Designing a minibinder against a RimM PRC barrel protein

The target is a ribosome maturation factor RimM PRC barrel domain-containing protein from a Cloacimonadota bacterium. Its sequence, which may cover just one domain, is: MQFSDLIGIGKLGGKEADGFYPVLVKSDYRPILLNIRDVYLIFNSDRVFFVTISEIEETGRKLRIKFAEDGIDEERQKHREVKIAIPKQESSKSLPESVIGFTAFFEGRNLGKITGFFHNNAQYVLEITDTQDEEILIPWVEHYIGKIDSDKEELTLLNMNELLDIQ

The starting design is an 81-residue minibinder: NLYKNMSPAERQMFKDIRTKSAILVYMLYIGASADELYANLDEIKAAIKAVRERPGVNLEALRRAERKAEELQREVERAAQ

Folding the sequences together gives this model.
């Protein structure tokens, strides 16, 4: 992922004693940060970590994040300012945070709930979790993403046969 | 759940493999070039190699990932002809 392909959404504070990092997030990106699985930490133009959010803690307006990877604090301590970033959305398409919690259907079958999303170097990907805690991963593209019914909190999926077979 | 008792790091490595596989399926649908298809397949194989080298890797998850990669290999070969 090239640096120019990222958009900064906030700043990472210093690690606290319980392992969490306080974060300052732009208000428009707060819902995204609460639901995205992975982010980029930009230490400088040549030093960018791709990291997984393992826990998020909200206390009022304060947001703190714990990461799954080791070694982040060692690098964090070397820099005055660390940006949190996500990949730029291609075109003006919305990000998938608006469908978190919706039930996903394919050909009338309930596949489960949309529990998160991430970007994988090519495009945003939805996570659906079924009742067996099995994850189904779906590229956030019109080929697979059909009708969104916000009133019913339902997402209709399309063309899933090959995608389900490979997963 | 095959991934339930994995460490977060191992679970993420298998998730990366499944994600790359889902993207390759989409690339096959849109008719990506043979060079792009094989490059993506190589990334999947490299990710599988990385997880295979972990001590105590979940063997069932690994075998599943290897089977799916073999299926994708055949699909890429067919598409590239």
């Amino acid at each position: 992922m090239q640096f120019s392909d990222l958009i900064g959404i906030g700043k990472l504070g210093g690690k606290e004693a319980d392992g969490f990092y306080p974060v300052l997030v732009k208000s428009d990106y707060r819902p995204i940060l609460l639901n995205i699985r992975d982010v980029y930490l930009i230490f400088n133009s040549d030093r960018v970590f791709f990291v997984t959010i393992s826990e998020i803690e909200e206390t009022g307006r304060k947001l703190r994040i714990k990461f799954a990877e080791d070694g982040i604090d060692e690098e964090r301590q070397k820099h005055r300012e660390v940006k949190i970033a996500i990949p730029k959305q291609e075109s003006s398409k919305s990000l998938p945070e608006s469908v978190i919690g919706f039930t996903a259907f394919f050909e009338g079958r309930n596949l489960g709930k949309i529990t998160g999303f991430f970007h994988n170097n090519a495009q945003y990907v939805l996570e659906i979790t079924d009742t067996q805690d099995e994850e189904i991963l779906i590229p956030w593209v019109e080929h697979y993403i059909g009708k969104i019914d916000s009133d019913k909190e339902e997402l209709t999926l399309l063309n899933m046969n090959e995608l389900l077979d490979i997963q | 759940n095959l991934y339930k008792n994995m460490s977060p790091a191992e679970r993420q490595m298998f998730k990366d493999i499944r994600t790359k596989s889902a993207i390759l399926v989409y690339m096959l649908y849109i008719g990506a070039s043979a060079d792009e298809l094989y490059a993506n397949l190589d990334e999947i194989k490299a990710a599988i190699k990385a997880v295979r080298e972990r001590p105590g890797v979940n063997l069932e998850a690994l075998r599943r990932a290897e089977r799916k990669a073999e299926e994708l290999q055949r699909e890429v070969e067919r598409a590239a002809q």

The site on the target includes strand residues Phe118, Glu127, Glu134, Glu135, Leu137 and Pro139, loop residues Asn120, Gln123, Val141, His143, Tyr144 and Gln167, and helical residues Glu162, Leu163, Asp165 and Ile166. It thus mixes hydrophobic surface with acidic side chains. The binder lays helix 1 across this site, while helix 3 meets the target's C-terminal end.

All structures and binding effects described here are computed estimates, which only experiments could confirm. Each mutant is made from the best design so far, the incumbent, and is compared with it.

The first mutant combines A22G, Y29A and L72V, and the prediction flags a possible affinity loss. In the incumbent, Ala22 on helix 1 grazes the target's Leu137, Pro139, Leu163 and Gln167. Tyr29, on the same helix, rests against target His143, and Leu72 on helix 3 against target Ile166. The mutant cannot be placed reliably on the target. Every substitution shrinks a side chain, so lost packing is a plausible cause, but none can be singled out.

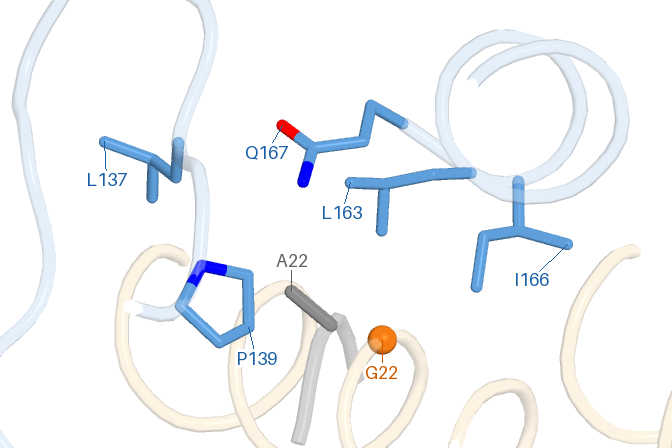
A22G near target Leu137, Pro139, Leu163, Ile166 and Gln167, with the old side chain gray, the new one orange and target residues blue. Each close-up shows one of several predicted models, with close polar atoms joined by dashes; only those that persist from model to model count as bonds in the text.

In a word, the prediction for N1E, L2K and Y26W together is worse. In the binder's N-terminal loop, Asn1 hydrogen-bonds to the backbone of target Asp133, and Leu2 brushes target Glu134. Tyr26 on helix 1 nestles among the target's Gln123, Val141, His143 and Tyr144. No dependable complex emerges for the mutant. Tryptophan may be too bulky, or the new glutamate may be repelled by its acidic neighbors.

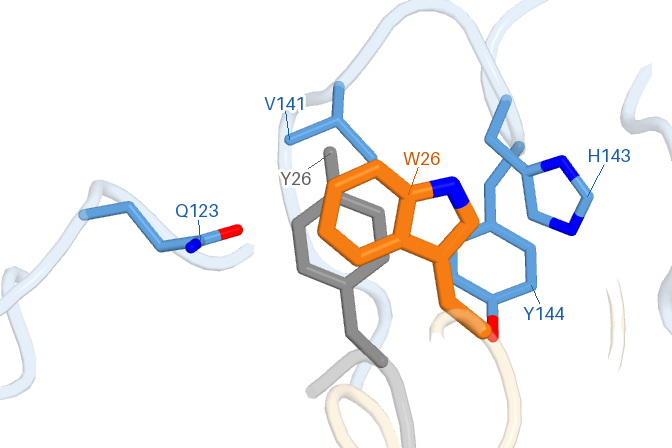
Y26W with target Gln123, Val141, His143 and Tyr144.

Taken on its own, T19F is predicted to disfavor binding. Thr19 on helix 1 lies against the target's Phe118 and Asn120. Pairing two aromatic rings might seem attractive, yet the mutant's binding mode is uncertain. The likely reading is that a space suited to compact threonine cannot take a phenyl ring.

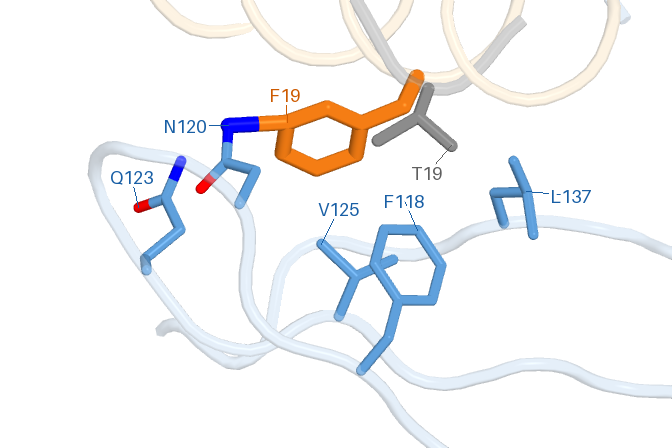
T19F with target Phe118, Asn120, Gln123, Val125 and Leu137.

Consider next V25I, Y29F and L72N, for which the predicted call is reduced binding. Val25 on helix 1 contacts target Leu163 and Ile166, while the binder's Tyr29 and Leu72 cover target His143 and Ile166, respectively. The substitutions add bulk at 25, remove a hydroxyl at 29 and put a polar amide at 72. Crowding or a poorer hydrophobic match could be responsible, but there is no trustworthy model of the new contacts.

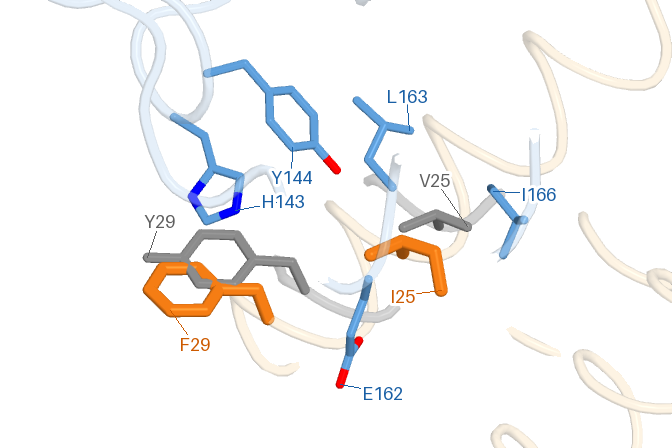
V25I and Y29F with target His143, Tyr144, Glu162, Leu163 and Ile166.

K15E appears detrimental to predicted binding. Lys15 on helix 1 lies along target Phe118 and Leu137 and forms a salt bridge with target Glu127, although it also comes near the positive charge of target Arg37. Glutamate could suit that arginine, but it would turn the salt bridge into a repulsion. The mutant finds no convincing placement, which suggests that the acidic partner matters more.

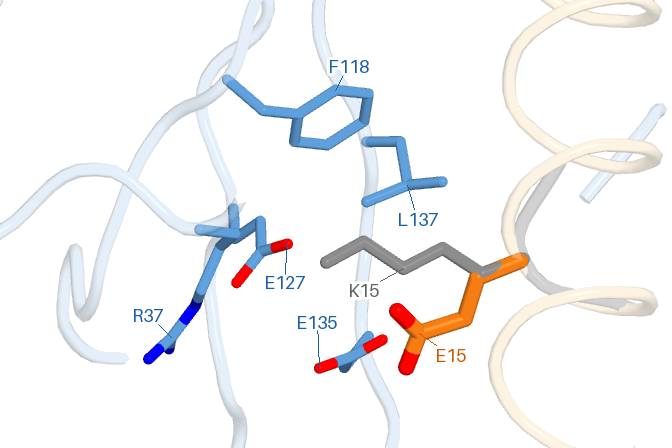
K15E laid onto the earlier design's pose, with target Arg37, Phe118, Glu127, Glu135 and Leu137.

Against the incumbent, still the starting design, I23L loses on predicted affinity. Ile23 on helix 1 fits against the target's Asn120, Gln123 and Pro139, whereas the leucine mutant has no well-defined bound position. The two side chains are isomers, with isoleucine branching nearer the backbone, so shape probably counts here as well as hydrophobicity.

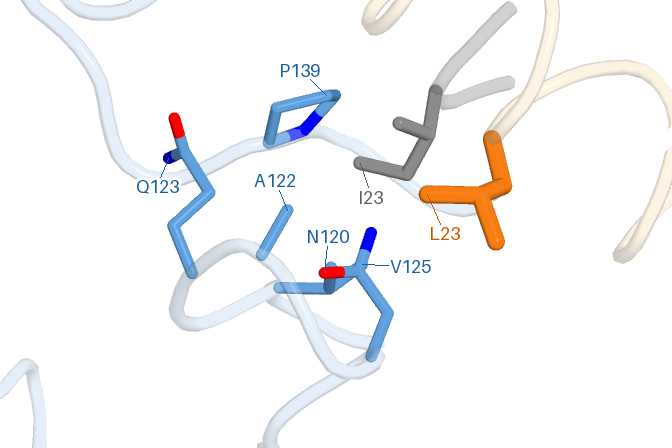
I23L with target Asn120, Ala122, Gln123, Val125 and Pro139.

For N1L, the prediction flags a possible affinity gain. The binder's first residue gives up its hydrogen bond to the backbone of target Asp133 and makes a backbone hydrogen bond to target Glu134. Along helix 1, Lys15, Arg18 and Ala22 gain packing against target Glu135, Gln167 and Leu163, respectively. Since the new bond does not use the leucine side chain, the benefit may come from a subtle resettling of the binder. This mutant becomes the incumbent.

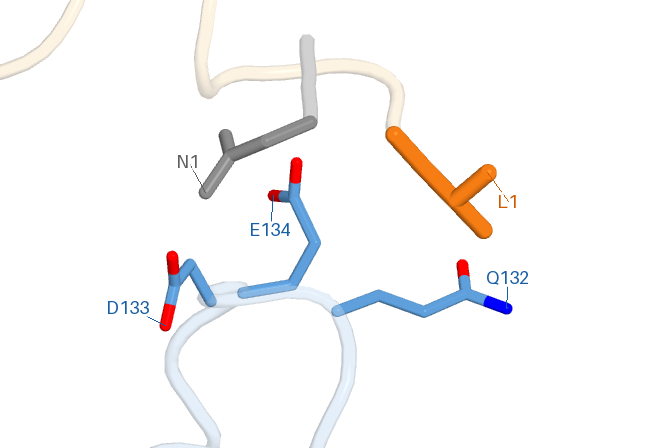
N1L with target Gln132, Asp133 and Glu134.

Summed up briefly, the prediction for R18L is far worse. Arg18 on helix 1 forms a salt bridge with target Glu135 and leans on target Leu137 and Gln167. Leucine offers hydrocarbon surface but lacks arginine's charge and reach. Either loss could explain why the mutant cannot be positioned with confidence.

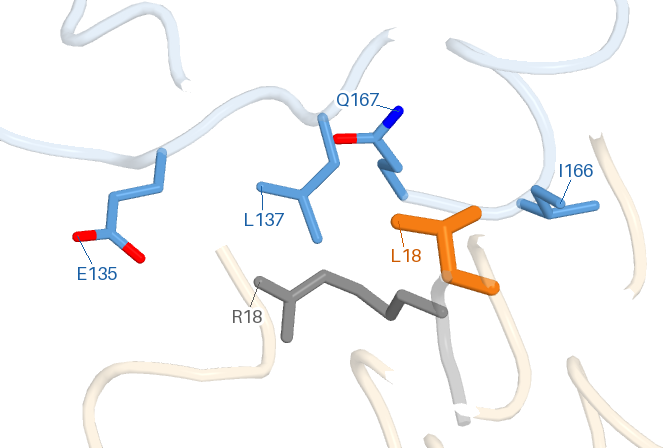
R18L with target Glu135, Leu137, Ile166 and Gln167.

By itself, A22V is predicted to favor binding strongly. The binder's Ala22 contacts target Pro139 and Leu163, and valine keeps these while also reaching target Gln167. Its extra methyl groups plausibly fill space that alanine leaves empty. Elsewhere, binder Arg18 loses its salt bridge to target Glu135, and a close approach of like charges between binder Glu75 and target Glu162 disappears. That salt bridge therefore seems dispensable in this setting. A22V is carried forward with N1L.

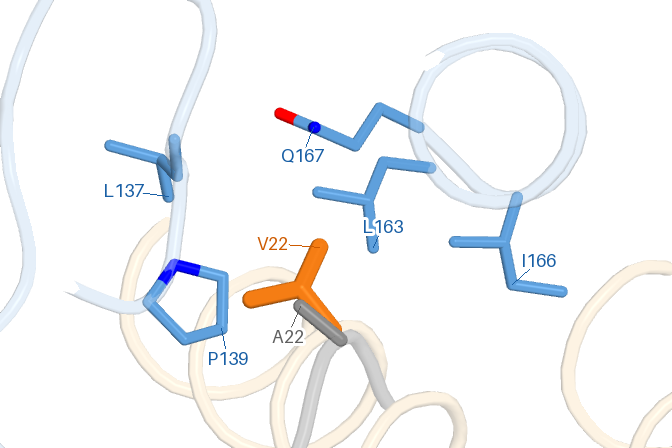
A22V with target Leu137, Pro139, Leu163, Ile166 and Gln167.

Now take R18F, V25W and Y26V, where the predicted call is greatly reduced binding. In the incumbent, Arg18 only skims the target's Glu135, Leu137 and Gln167. Val25 sits against target Glu162, Leu163 and Ile166, and Tyr26 against target Val141, His143 and Tyr144. The mutant yields no reliable complex. Reversing the small and large side chains at 25 and 26 may spoil the fit of helix 1, though the lost charge at 18 could also contribute.

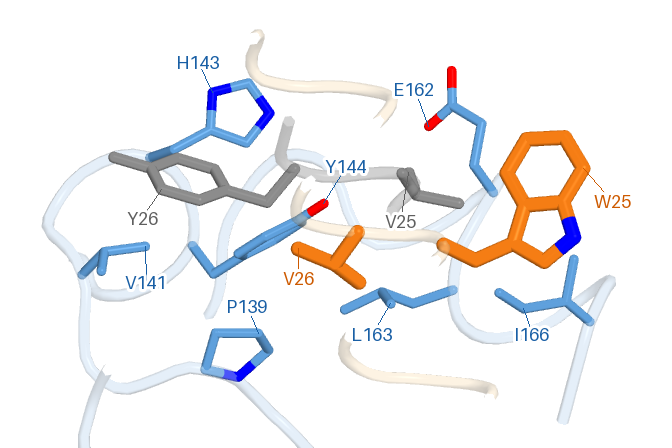
Y26V and V25W with target Pro139, Val141, His143, Tyr144, Glu162, Leu163 and Ile166.

The combination of L1S, I23T and K68V appears detrimental to computed binding. Binder Ser1 settles against target Glu134, which leucine only brushed. Thr23 trades isoleucine's packing on target Asn120 and Gln123 for a hydrogen bond to that asparagine. On helix 3, Val68 keeps lysine's contact with target Ile166 but loses the hydrogen bond to the backbone of target Asp165. The losses at 23 and 68 are plausible causes, though this mutant cannot separate them.

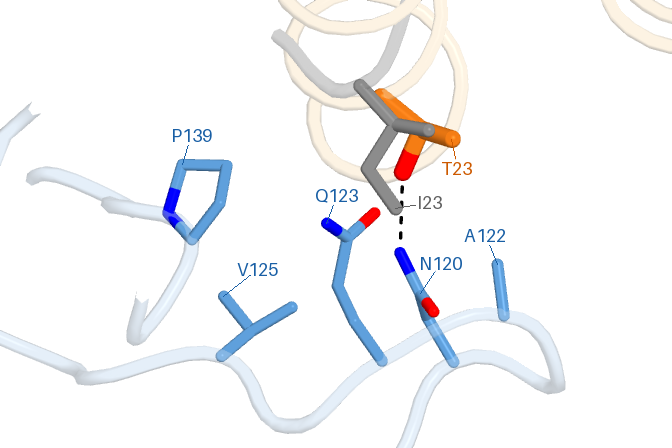
I23T with target Asn120, Ala122, Gln123, Val125 and Pro139.

Against the incumbent, S21M roughly ties on predicted affinity. Ser21 on helix 1 hardly reaches target Ile166, while the longer, hydrophobic methionine lies against it. Binder Tyr3 also gains a backbone hydrogen bond to target Glu134. These added contacts bring no clear advantage, and the incumbent stays.

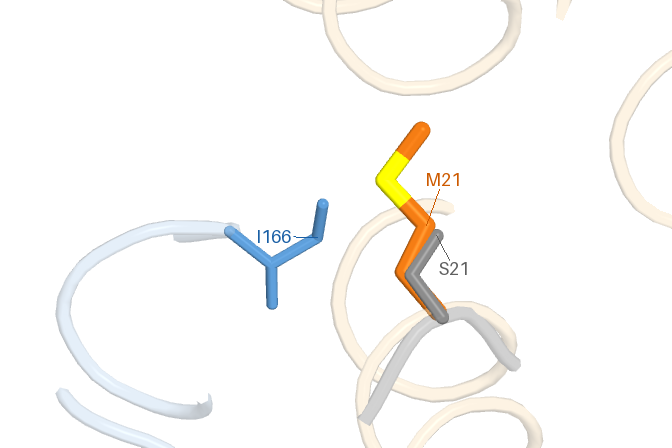
S21M with target Ile166.

For L1S, S21M and Y29A together, the prediction flags a possible affinity gain. The binder's Ser1 only grazes target Glu134, much as leucine did. Met21 again meets target Ile166, and Ala29 still contacts target His143 without the tyrosine ring. Binder Arg18 recovers its salt bridge with target Glu135, and Val22 adds packing against target Leu137.

All three substitutions enter the incumbent, and the credit belongs to the set. S21M alone was neutral, and L1S and Y29A each appeared in a losing mutant. The outcome of a group is therefore a poor guide to any one member.

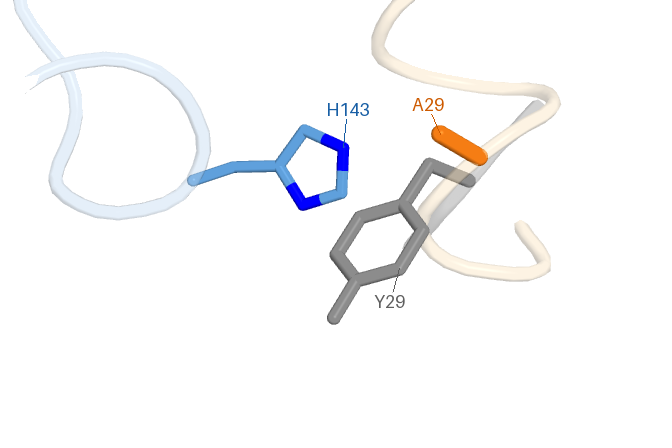
Y29A with target His143.

In a word, the prediction for E70A is neutral. Neither glutamate nor alanine at this helix 3 position makes lasting contact with the target. Binder Val22 loses its packing against target Leu137 at no evident cost, and the substitution is not kept.

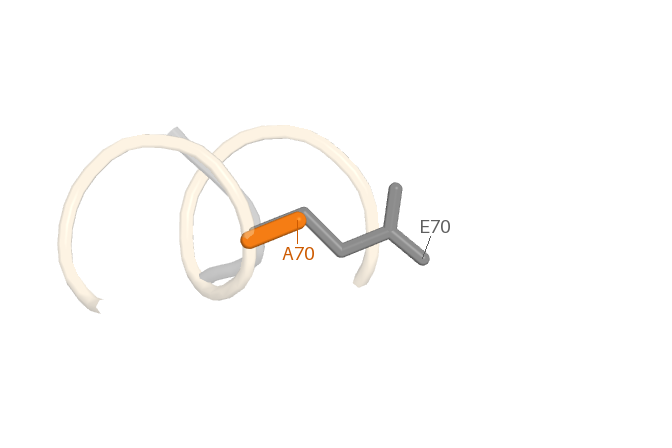
E70A, with no target residue close enough to be drawn.

Taken together, Q12A, L59Q and R64H are predicted to be binding-neutral. Binder positions 12, on helix 1, and 59, on helix 3, have no persistent target contact before or after. Arg64 on helix 3 hydrogen-bonds to the backbone of target Gln167, whereas the shorter histidine merely skims target Ile166 and Gln167. A new hydrogen bond from binder Ser1 to target Glu134 may compensate, or the arginine's bond may matter little. The incumbent is unchanged.

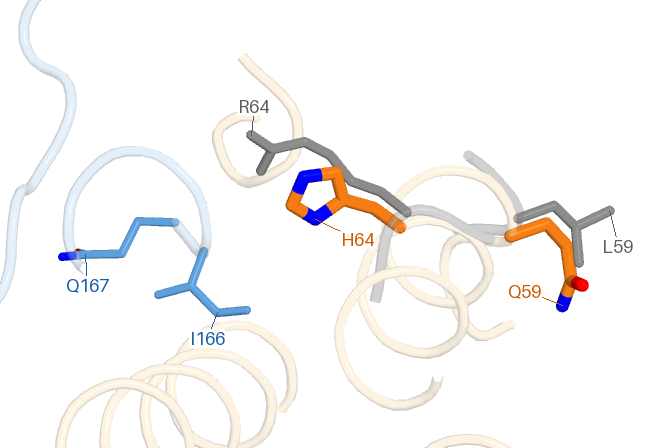
R64H and L59Q with target Ile166 and Gln167.

For E75Q, the predicted call is essentially no change in binding. The substitution removes a negative charge from helix 3, which might be expected to help near an acidic site. However, binder Glu75 no longer sits close to target Glu162, and glutamine does not steadily engage the target either. It is not carried forward.

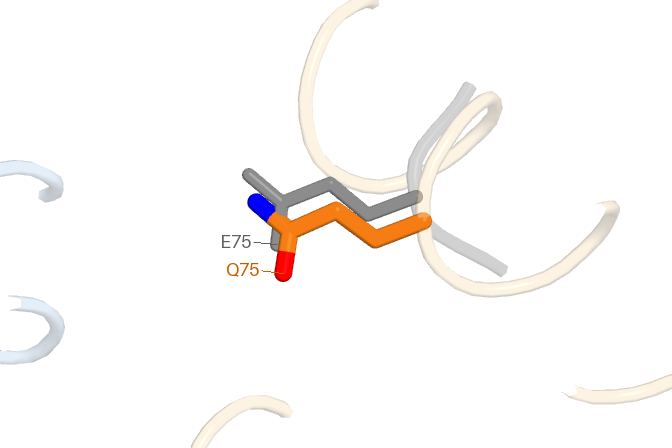
E75Q, with no target residue near enough to be shown.

L72I appears inconsequential for predicted binding and is not kept. Both isomers pack against target Ile166 from helix 3. This contact seems more forgiving of branching than binder position 23, where the reverse exchange was unfavorable.

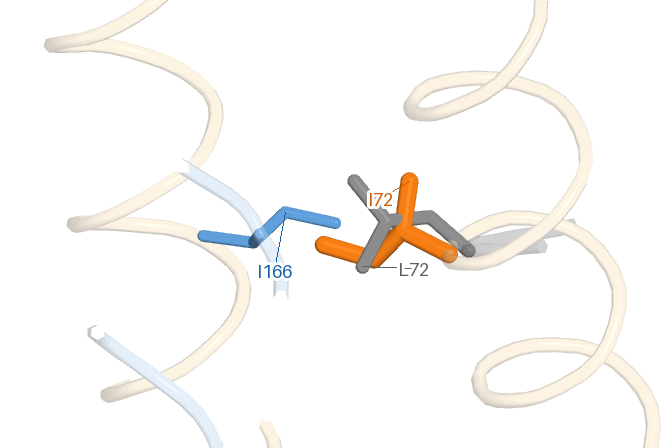
L72I with target Ile166.

Against the incumbent, V22L loses heavily on predicted affinity. Leucine retains valine's contacts with target Leu137, Leu163 and Gln167, but leaves target Pro139 and reaches target Ile166 instead. A new hydrogen bond between binder Ser1 and target Glu134 does not rescue it. With alanine apparently too small and leucine too long, position 22 seems to need a closely matched shape.

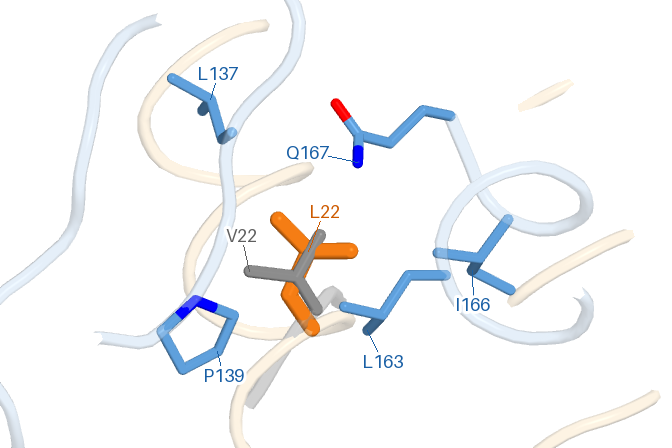
V22L with target Leu137, Pro139, Leu163, Ile166 and Gln167.

The best design overall carries N1S (by way of leucine), S21M, A22V and Y29A. It is predicted to bind far better than the start, and its interface is modelled with confidence. Its sequence is: SLYKNMSPAERQMFKDIRTKMVILVYMLAIGASADELYANLDEIKAAIKAVRERPGVNLEALRRAERKAEELQREVERAAQ

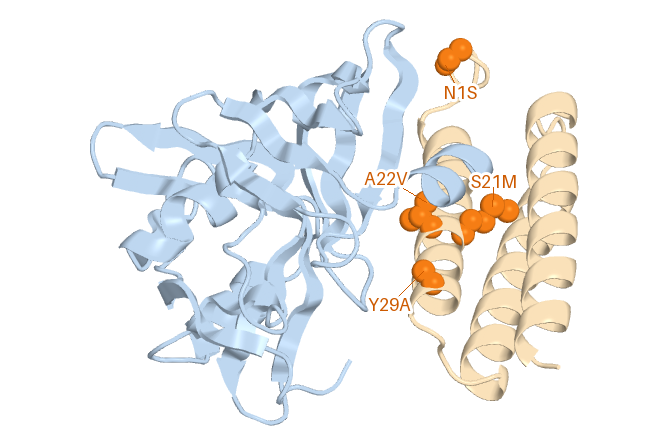
The final complex, with the target pale blue, the binder pale orange and side chains that differ from the start as orange spheres.

The predictions favor a binder whose helix 1 carries the interface with carefully sized side chains. The clearest preference is valine at 22, against the target's Leu137, Pro139, Leu163 and Gln167. Around it, they favor compact Thr19 against target Phe118 and Asn120, and β-branched Ile23 against target Gln123 and Pro139. Long, positive side chains suit binder positions 15 and 18, facing the target's Glu127 and Glu135.

The favored design also keeps Val25 on target Leu163 and Ile166, Tyr26 on target Val141, His143 and Tyr144, and Lys68 bonded to the backbone of target Asp165, although these positions were changed only in groups. The binder's hydrophobic Met21 and Leu72 help cover target Ile166, with isoleucine serving about equally at 72. Alanine suffices at 29 in the final combination, and binder positions 12, 59, 64, 70 and 75 tolerate the substitutions tried. The predictions argue against reversing the charge at 15, placing a bulky ring at 19, or using leucine at 18, 22 or 23.